Engineer: The binder covers a patch of helices, loops and a short strand on a bacterial di-trans,poly-cis-decaprenylcistransferase.

The target is: MGIIIDGQREWADRNQKSHIDGYFLGMEKLFQWMFDPTNTIKGVTVLDVDKEELLTENYCRNNPEFVVKLNEFIEIQSELLMDNGWNVRILGYLNSIDKRIRKILIDLESLNKAENQKCLQLCVNYSGRNEIIRAMRLLKKRGLSMTMDNFENCLDSSVDIDLILRTGGSSQIKQFLIWQSADSYIQTTKTLWPEVDYKVFDNAVSYYLEQKKKSHNSL

The starting minibinder is: MKLDKELIEKIKETFELVDEEIEKDDDGKLSLRIETLKIDDDLFLEIAEFFKNGEERRVYRLKDSEGDSFSSLPYEDDFEEFLKEILEKV

Structure prediction before any mutation:
Amino acid sequence: MGIIIDGQREWADRNQKSHIDGYFLGMEKLFQWMFDPTNTIKGVTVLDVDKEELLTENYCRNNPEFVVKLNEFIEIQSELLMDNGWNVRILGYLNSIDKRIRKILIDLESLNKAENQKCLQLCVNYSGRNEIIRAMRLLKKRGLSMTMDNFENCLDSSVDIDLILRTGGSSQIKQFLIWQSADSYIQTTKTLWPEVDYKVFDNAVSYYLEQKKKSHNSL
Amino acid sequence: MKLDKELIEKIKETFELVDEEIEKDDDGKLSLRIETLKIDDDLFLEIAEFFKNGEERRVYRLKDSEGDSFSSLPYEDDFEEFLKEILEKV
């Protein structure tokens, strides 16, 4: 399942709160849904369309409390993720972000366990077009034949996405997993990211399952 | 991680170290080491080692000639095969 998160700024304006706190509220609700033992979802990939500015050295220098809040959130959630069988991968370019945030994210990946069967992927400074270009360059350097399997193994993620959910009222894809989403079903909601609950996620999964039944294809 | 320590040590012995970042905790003990190895003119291997609570943890990332990091290969077995392949080409 892929999720394009949006609406934190609109929510913050309406509620006279920080959009950063809105980001964490939605992520906490997503993780609670992921940890529910009745949930059969084994893969979640998240893209925040507004996060790029928040991760810059300039923003973090001017907003030092953000780095502290992010570190505290990750410390708590990383324990819960590992205890619930979730590994974490960071997709995208990390060199251009704040050095402290970069180290927090790499340390999060270092907690992964071989026995964990579920994976959360966080897109950070990510572009699906750039991923394709990198994969092409890596395939050439490895001297591998130009096959679908060889190319997919050079991507940042080789896992196909069955369903994309976008929050916050837009239907733009924003270069999200261009290769992996070729056969995805797409659900949009007007619900703002900080306002998500189980119903939003369950409705998206139910929509996907209904579309699969109607297709009658094993594709 | 499934990666063999002997494989990693051979990689470090074979390829030039072009960057190293070291951090220490409040007690002066090593807490983080990031090593960047040059595989070729436009491909680098980043090895990040975290030393926390008596544990060592590692993350491997690839970098291009512009110094950008991108995520590790999608599968650990594929990454081990990749490292063996680059050693054979030396």
């Amino acid at each position: 399942m892929g999720i394009i998160i949006d609406g934190q700024r609109e929510w913050a304006d309406r509620n006279q709160k920080s959009h950063i706190d809105g980001y964490f509220l939605g992520m906490e609700k997503l993780f609670q849904w992921m940890f529910d033992p009745t949930n059969t979802i084994k893969g979640v990939t998240v893209l925040d369309v507004d996060k790029e500015e928040l991760l810059t050295e300039n923003y973090c220098r001017n907003n030092p409390e953000f780095v502290v809040k992010l570190n505290e959130f990750i410390e708590i959630q990383s324990e819960l993720l590992m205890d619930n069988g979730w590994n974490v991968r960071i997709l995208g370019y990390l060199n251009s972000i704040d050095k402290r945030i970069r180290k927090i994210l790499i340390d999060l990946e270092s907690l992964n366990k071989a026995e964990n069967q579920k994976c959360l992927q966080l897109c950070v400074n990510y572009s699906g077009r750039n991923e394709i270009i990198r994969a092409m360059r890596l395939l050439k350097k490895r001297g591998l034949s130009m096959t679908m399997d060889n190319f997919e193994n050079c991507l940042d993620s080789s896992v196909d996405i069955d369903l994309i959910l976008r929050t916050g009222g837009s239907s733009q894809i924003k270069q999200f997993l261009i290769w992996q989403s070729a056969d995805s079903y797409i659900q949009t909601t007007k619900t703002l990211w900080p306002e998500v609950d189980y119903k939003v996620f369950d409705n998206a999964v139910s929509y996907y399952l209904e579309q699969k039944k109607k297709s009658h294809n094993s594709l | 991680m499934k990666l063999d320590k002997e494989l990693i040590e051979k990689i470090k012995e074979t390829f030039e170290l072009v960057d190293e970042e070291i951090e220490k905790d409040d007690d002066g003990k090593l807490s983080l080491r990031i090593e960047t190895l040059k595989i070729d003119d436009d491909l680098f291997l980043e090895i990040a080692e975290f030393f926390k609570n008596g544990e060592e943890r590692r993350v491997y990332r690839l970098k291009d000639s512009e110094g950008d990091s991108f995520s590790s290969l999608p599968y650990e077995d594929d990454f081990e095969e990749f490292l063996k392949e680059i050693l054979e080409k030396v």

How do they meet?

Analyst: Everything said here about binding comes from computed structures, not measurements. The binder's sheet lies across the target's Ile106, Asp107 and Ser110, and its fifth strand pairs with the backbone of target Leu94. Acidic binder residues meet target Lys103, Lys141 and Arg142. This design is our first reference.

Engineer: What happens with phenylalanine 50 to glutamine and aspartate 68 to asparagine?

Analyst: The mutant ranks lower. In the binder's third strand, Phe50 covers target Ile106, Asp107 and Ser110. Glutamine hydrogen-bonds to the last two but leaves Ile106, and binder Lys52 and Arg57 lose their salt bridges to Asp107. Asn68 still touches target Tyr93, so lost nonpolar cover is the likelier cause.

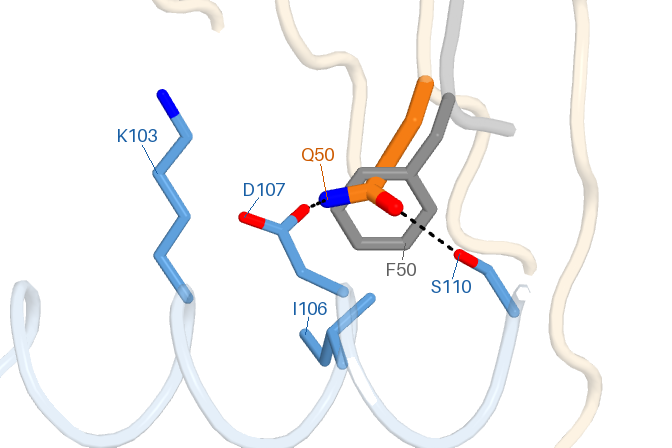
Phenylalanine 50 to glutamine near target Ile106, Asp107 and Ser110, with the old side chain gray, the new one orange and target residues blue. Dashes in these pictures mark polar contacts in a single prediction; some don't hold up in repeat predictions, and the text doesn't count them.

Engineer: And phenylalanine 50 to histidine, with phenylalanine 70 to leucine?

Analyst: The calculation strongly disfavors it. His50 keeps the same neighbors, and Leu70, in the fifth strand, still meets target Arg134. However, the binder shifts, and its Arg57 loses polar bonds to target Asp107 and Ser110. Either change could be responsible.

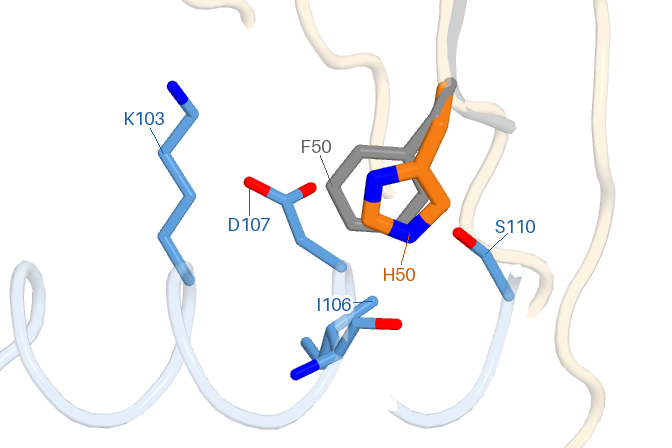
Phenylalanine 50 to histidine beside target Ile106, Asp107 and Ser110.

Engineer: Aspartate 40 to asparagine, plus valine 59 to phenylalanine?

Analyst: This is predicted to be very damaging, with no reliable placement of the binder. Asparagine removes the charge that pairs with target Lys141. Val59, in the fourth strand, fits against target Ile106, Glu109 and Ser110, where a ring may be too bulky.

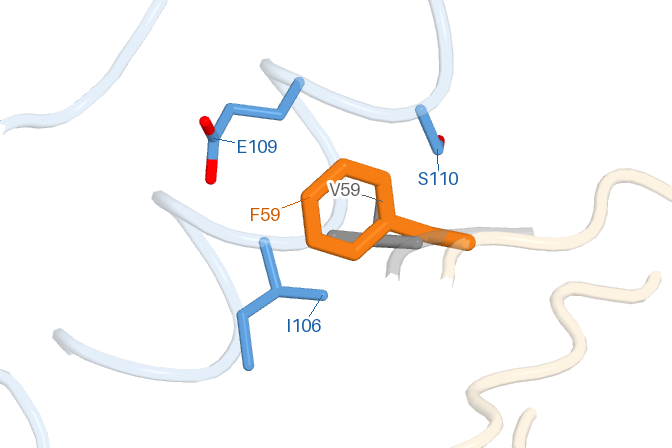
Valine 59 to phenylalanine beside target Ile106, Glu109 and Ser110.

Engineer: What about aspartate 42 to tryptophan and lysine 52 to histidine?

Analyst: Predicted binding is essentially unchanged, so the reference stays. Loop residue Trp42 trades a salt bridge with target Lys141 for contact with Arg137, Leu138 and Lys141, while His52 lets go of target Asp107. The added packing may offset the lost charge pairs.

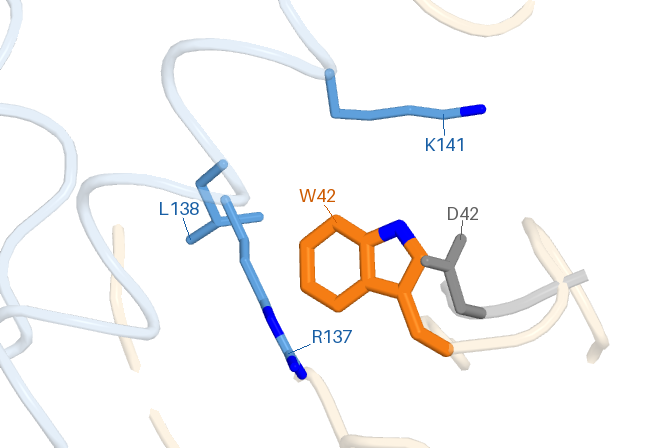
Aspartate 42 to tryptophan near target Arg137, Leu138 and Lys141.

Engineer: Leucine 43 to glutamate, with lysine 52 to asparagine?

Analyst: That ranks lower. In the third strand, Leu43 rests against target Lys141, whereas glutamate forms salt bridges with Lys141 and Arg142. Asn52 loses target Asp107. The new charge pairs apparently fail to repay what is given up.

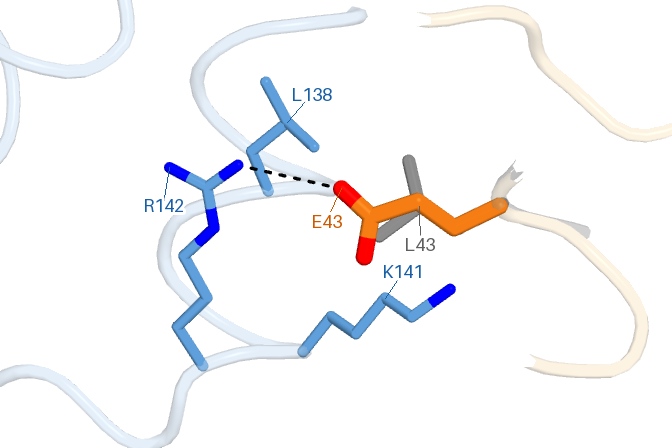
Leucine 43 to glutamate near target Leu138, Lys141 and Arg142.

Engineer: How do glutamate 66 to glycine and tyrosine 75 to asparagine fare?

Analyst: The calculation favors this mutant, which becomes the reference. Loop position 66 has no stable target contact either way, and Asn75 gives up a hydrogen bond to target Ser158, only grazing Asn153. Elsewhere, binder Leu73 reaches target Cys154 and binder Asp78 pairs with target Arg142. The loops may settle better, though neither change can be credited alone.

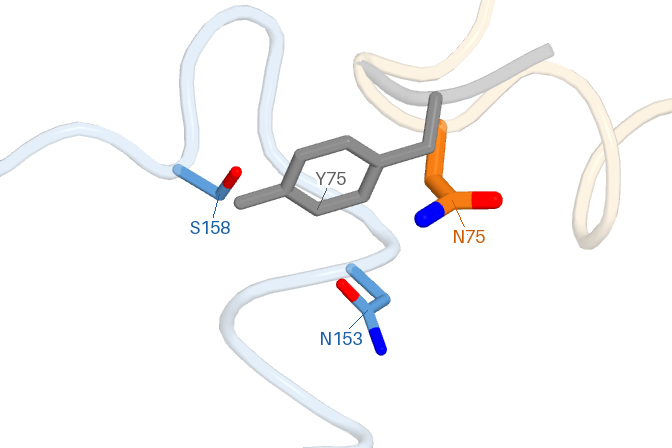
Tyrosine 75 to asparagine near target Asn153 and Ser158.

Engineer: Valine 59 to isoleucine, together with serine 69 to alanine?

Analyst: Predicted binding is reduced. Ile59 keeps target Ile106 and Glu109 but loses Ser110. Ala69 loses the backbone hydrogen bonds to target Leu94 and Asn95. Alanine has the same backbone groups as serine, so the strand probably sits differently.

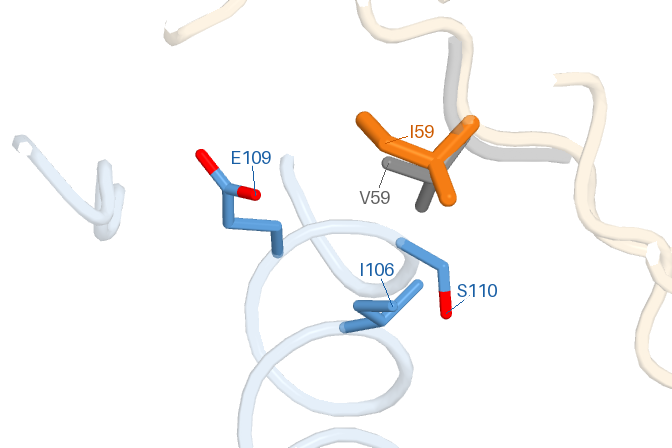
Valine 59 to isoleucine beside target Ile106, Glu109 and Ser110.

Engineer: Suppose valine 59 to isoleucine comes with phenylalanine 70 to tyrosine?

Analyst: This also ranks below the reference. Ile59 again misses target Ser110, and Tyr70 only brushes target Tyr93 and Arg134, which phenylalanine lies against. Binder Arg61 loses a hydrogen bond to the backbone of target Ile90. The extra bulk at either position might displace the sheet.

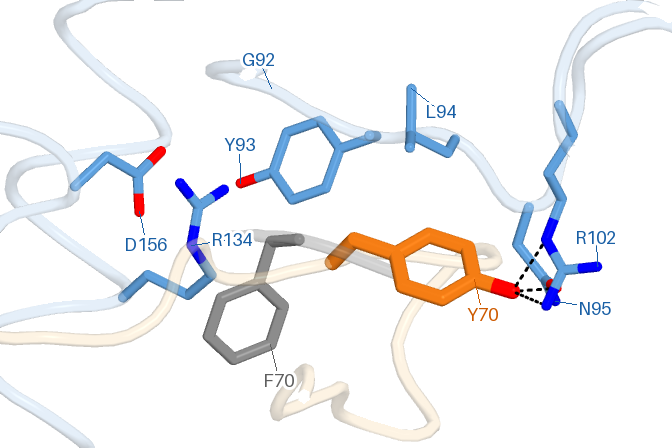
Phenylalanine 70 to tyrosine near target Gly92, Tyr93 and Arg134.

Engineer: Glutamate 23 to aspartate and aspartate 68 to alanine?

Analyst: The pair is disfavored. The shorter Asp23, in the first strand, keeps its salt bridge to target Lys103 but loses the packing. Ala68 still touches target Tyr93 but drops the reference's hydrogen bond to the backbone of target Ser96. Binder Arg61 also loses its bonds to the target backbone, suggesting a looser sheet edge.

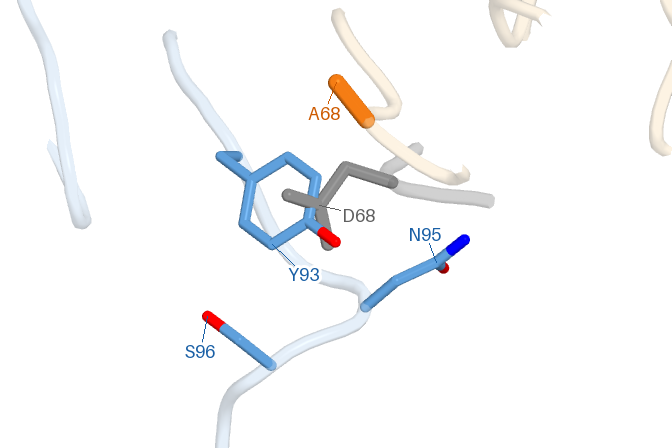
Aspartate 68 to alanine near target Tyr93, Asn95 and Ser96.

Engineer: What of phenylalanine 50 to tyrosine with arginine 61 to phenylalanine?

Analyst: It ranks far lower, and no dependable complex emerges. From the fourth strand, Arg61 bonds to the backbone of target Ile90 and Gly92 and pairs with Glu109. Phenylalanine can do neither, which plausibly explains the result, although the added hydroxyl at 50 may contribute.

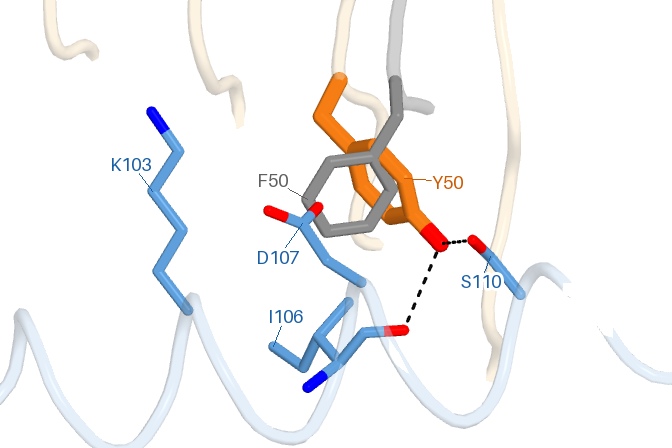
Phenylalanine 50 to tyrosine beside target Ile106, Asp107 and Ser110.

Engineer: Leucine 73 to lysine and proline 74 to lysine?

Analyst: These are predicted to be damaging. In the reference loop, Leu73 touches target Leu138 and Cys154, and Pro74 nestles against target Asn153 and Leu155 through Ser158. The lysines lose most of that, although Lys73 makes a backbone hydrogen bond to target Arg89. Flexible, charged chains seem a poor fit here.

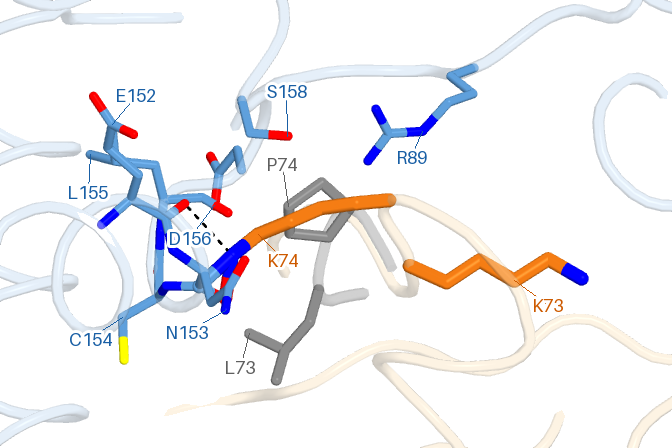
Leucine 73 to lysine and proline 74 to lysine near target Arg89, Asn153, Cys154 and Asp156.

Engineer: Aspartate 40 to tryptophan, plus arginine 57 to isoleucine?

Analyst: Predicted binding is sharply reduced, and the binder's position becomes uncertain. Asp40, in the second strand, pairs with target Lys141. Arg57, in the fourth, bonds to target Asp107 and Ser110 and lies against Leu111. Both charges disappear together, so their shares are unknown.

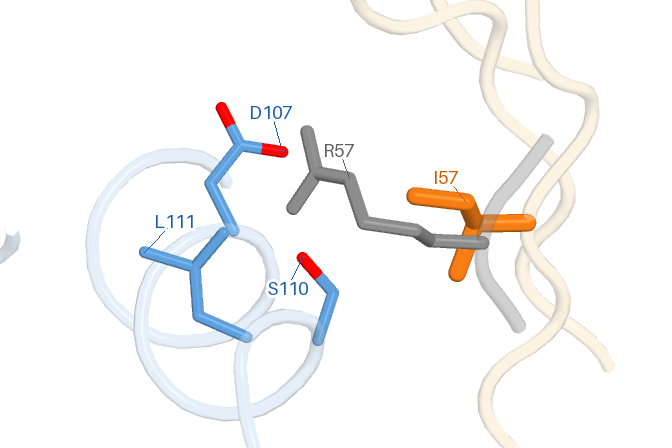
Arginine 57 to isoleucine near target Asp107, Ser110 and Leu111.

Engineer: And phenylalanine 70 to tyrosine with glutamate 81 to lysine?

Analyst: This is predicted to be advantageous and becomes the reference. Tyr70 keeps the ring against target Tyr93 and Arg134, while position 81, in the second helix, has no lasting target contact before or after. Binder Asp40 gains packing on target Lys141, but the contacts hardly explain the improvement. Tyrosine evidently can fit, which casts suspicion on Ile59 in the earlier pairing.

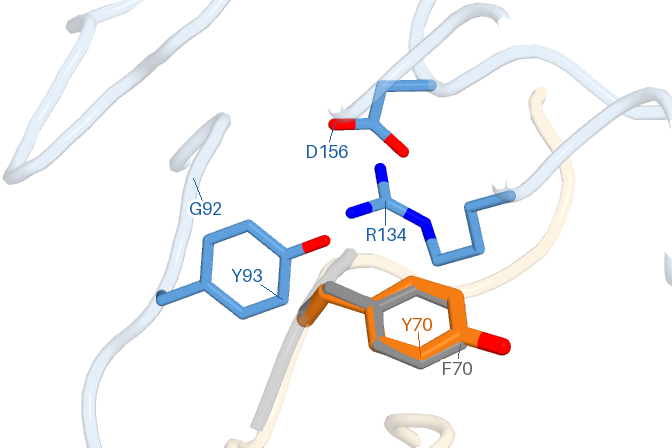
Phenylalanine 70 to tyrosine among target Gly92, Tyr93, Arg134 and Asp156.

Engineer: On this reference, what do valine 59 to isoleucine and serine 69 to alanine do?

Analyst: They are strongly disfavored. Ile59 loses target Ser110, Ala69 loses the backbone bonds to target Leu94 and Asn95, and binder Tyr70 comes off target Tyr93. Again the fifth strand appears to slip.

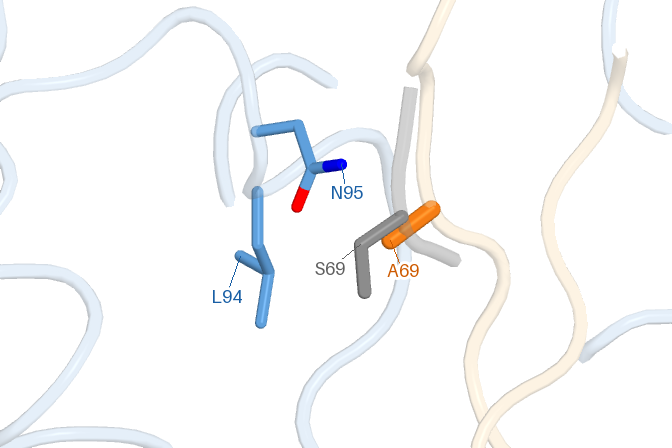
Serine 69 to alanine beside target Leu94 and Asn95.

Engineer: Glutamate 23 to aspartate with serine 69 to alanine?

Analyst: The mutant ranks lower. Asp23 retains only its salt bridge to target Lys103. Ala69 loses the same backbone bonds even with Val59 intact, suggesting that serine helps hold the strand in place.

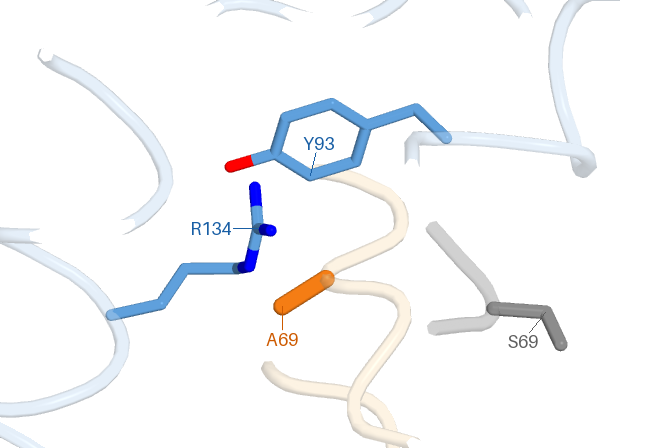
Serine 69 to alanine near target Tyr93 and Arg134, with the old binder overlaid on the new pose.

Engineer: Leucine 62 to asparagine and serine 72 to asparagine?

Analyst: Predicted binding is greatly reduced. Leu62, in the fourth strand, only grazes target Leu138, and asparagine makes no stable contact. Asn72 loses serine's backbone hydrogen bond to target Arg89, and neighboring Leu73 leaves target Cys154. The loop may be displaced, or a polar residue at 62 may unsettle the binder.

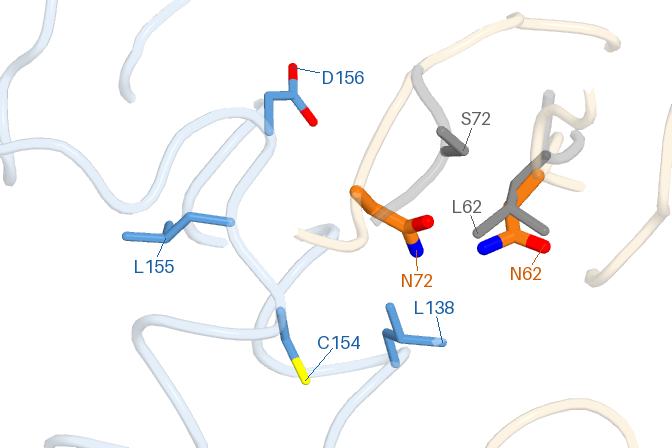
Leucine 62 to asparagine and serine 72 to asparagine near target Leu138, Cys154, Leu155 and Asp156.

Engineer: Which design comes out best?

Analyst: The one carrying glutamate 66 to glycine, tyrosine 75 to asparagine, phenylalanine 70 to tyrosine and glutamate 81 to lysine. It ranks far above the start, with a confidently predicted interface.

Its sequence is: MKLDKELIEKIKETFELVDEEIEKDDDGKLSLRIETLKIDDDLFLEIAEFFKNGEERRVYRLKDSGGDSYSSLPNEDDFEKFLKEILEKV

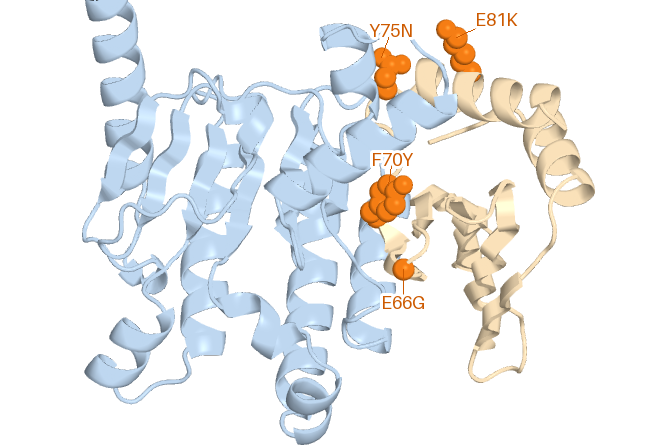
The final complex, with the target pale blue, the binder pale orange and the changed side chains as orange spheres.

Engineer: So what does this target want from a binder?

Analyst: Since the changes come in pairs, single-position advice is inference. Against the target helix bearing Ile106, the predictions favor phenylalanine at binder position 50, compact valine at 59 and arginines at 57 and 61. Along target Tyr93 to Asn95, they favor Asp68, Ser69 and an aromatic ring at 70. They also favor keeping binder Leu62, the snug Ser72, Leu73 and Pro74 loop, and acidic residues facing target Lys103, Lys141 and Arg142, although Asp42 appears replaceable. They disfavor extra bulk at 59, alanine at 69, lysines at 73 and 74, and trading nonpolar packing for polar contacts at 43 or 50.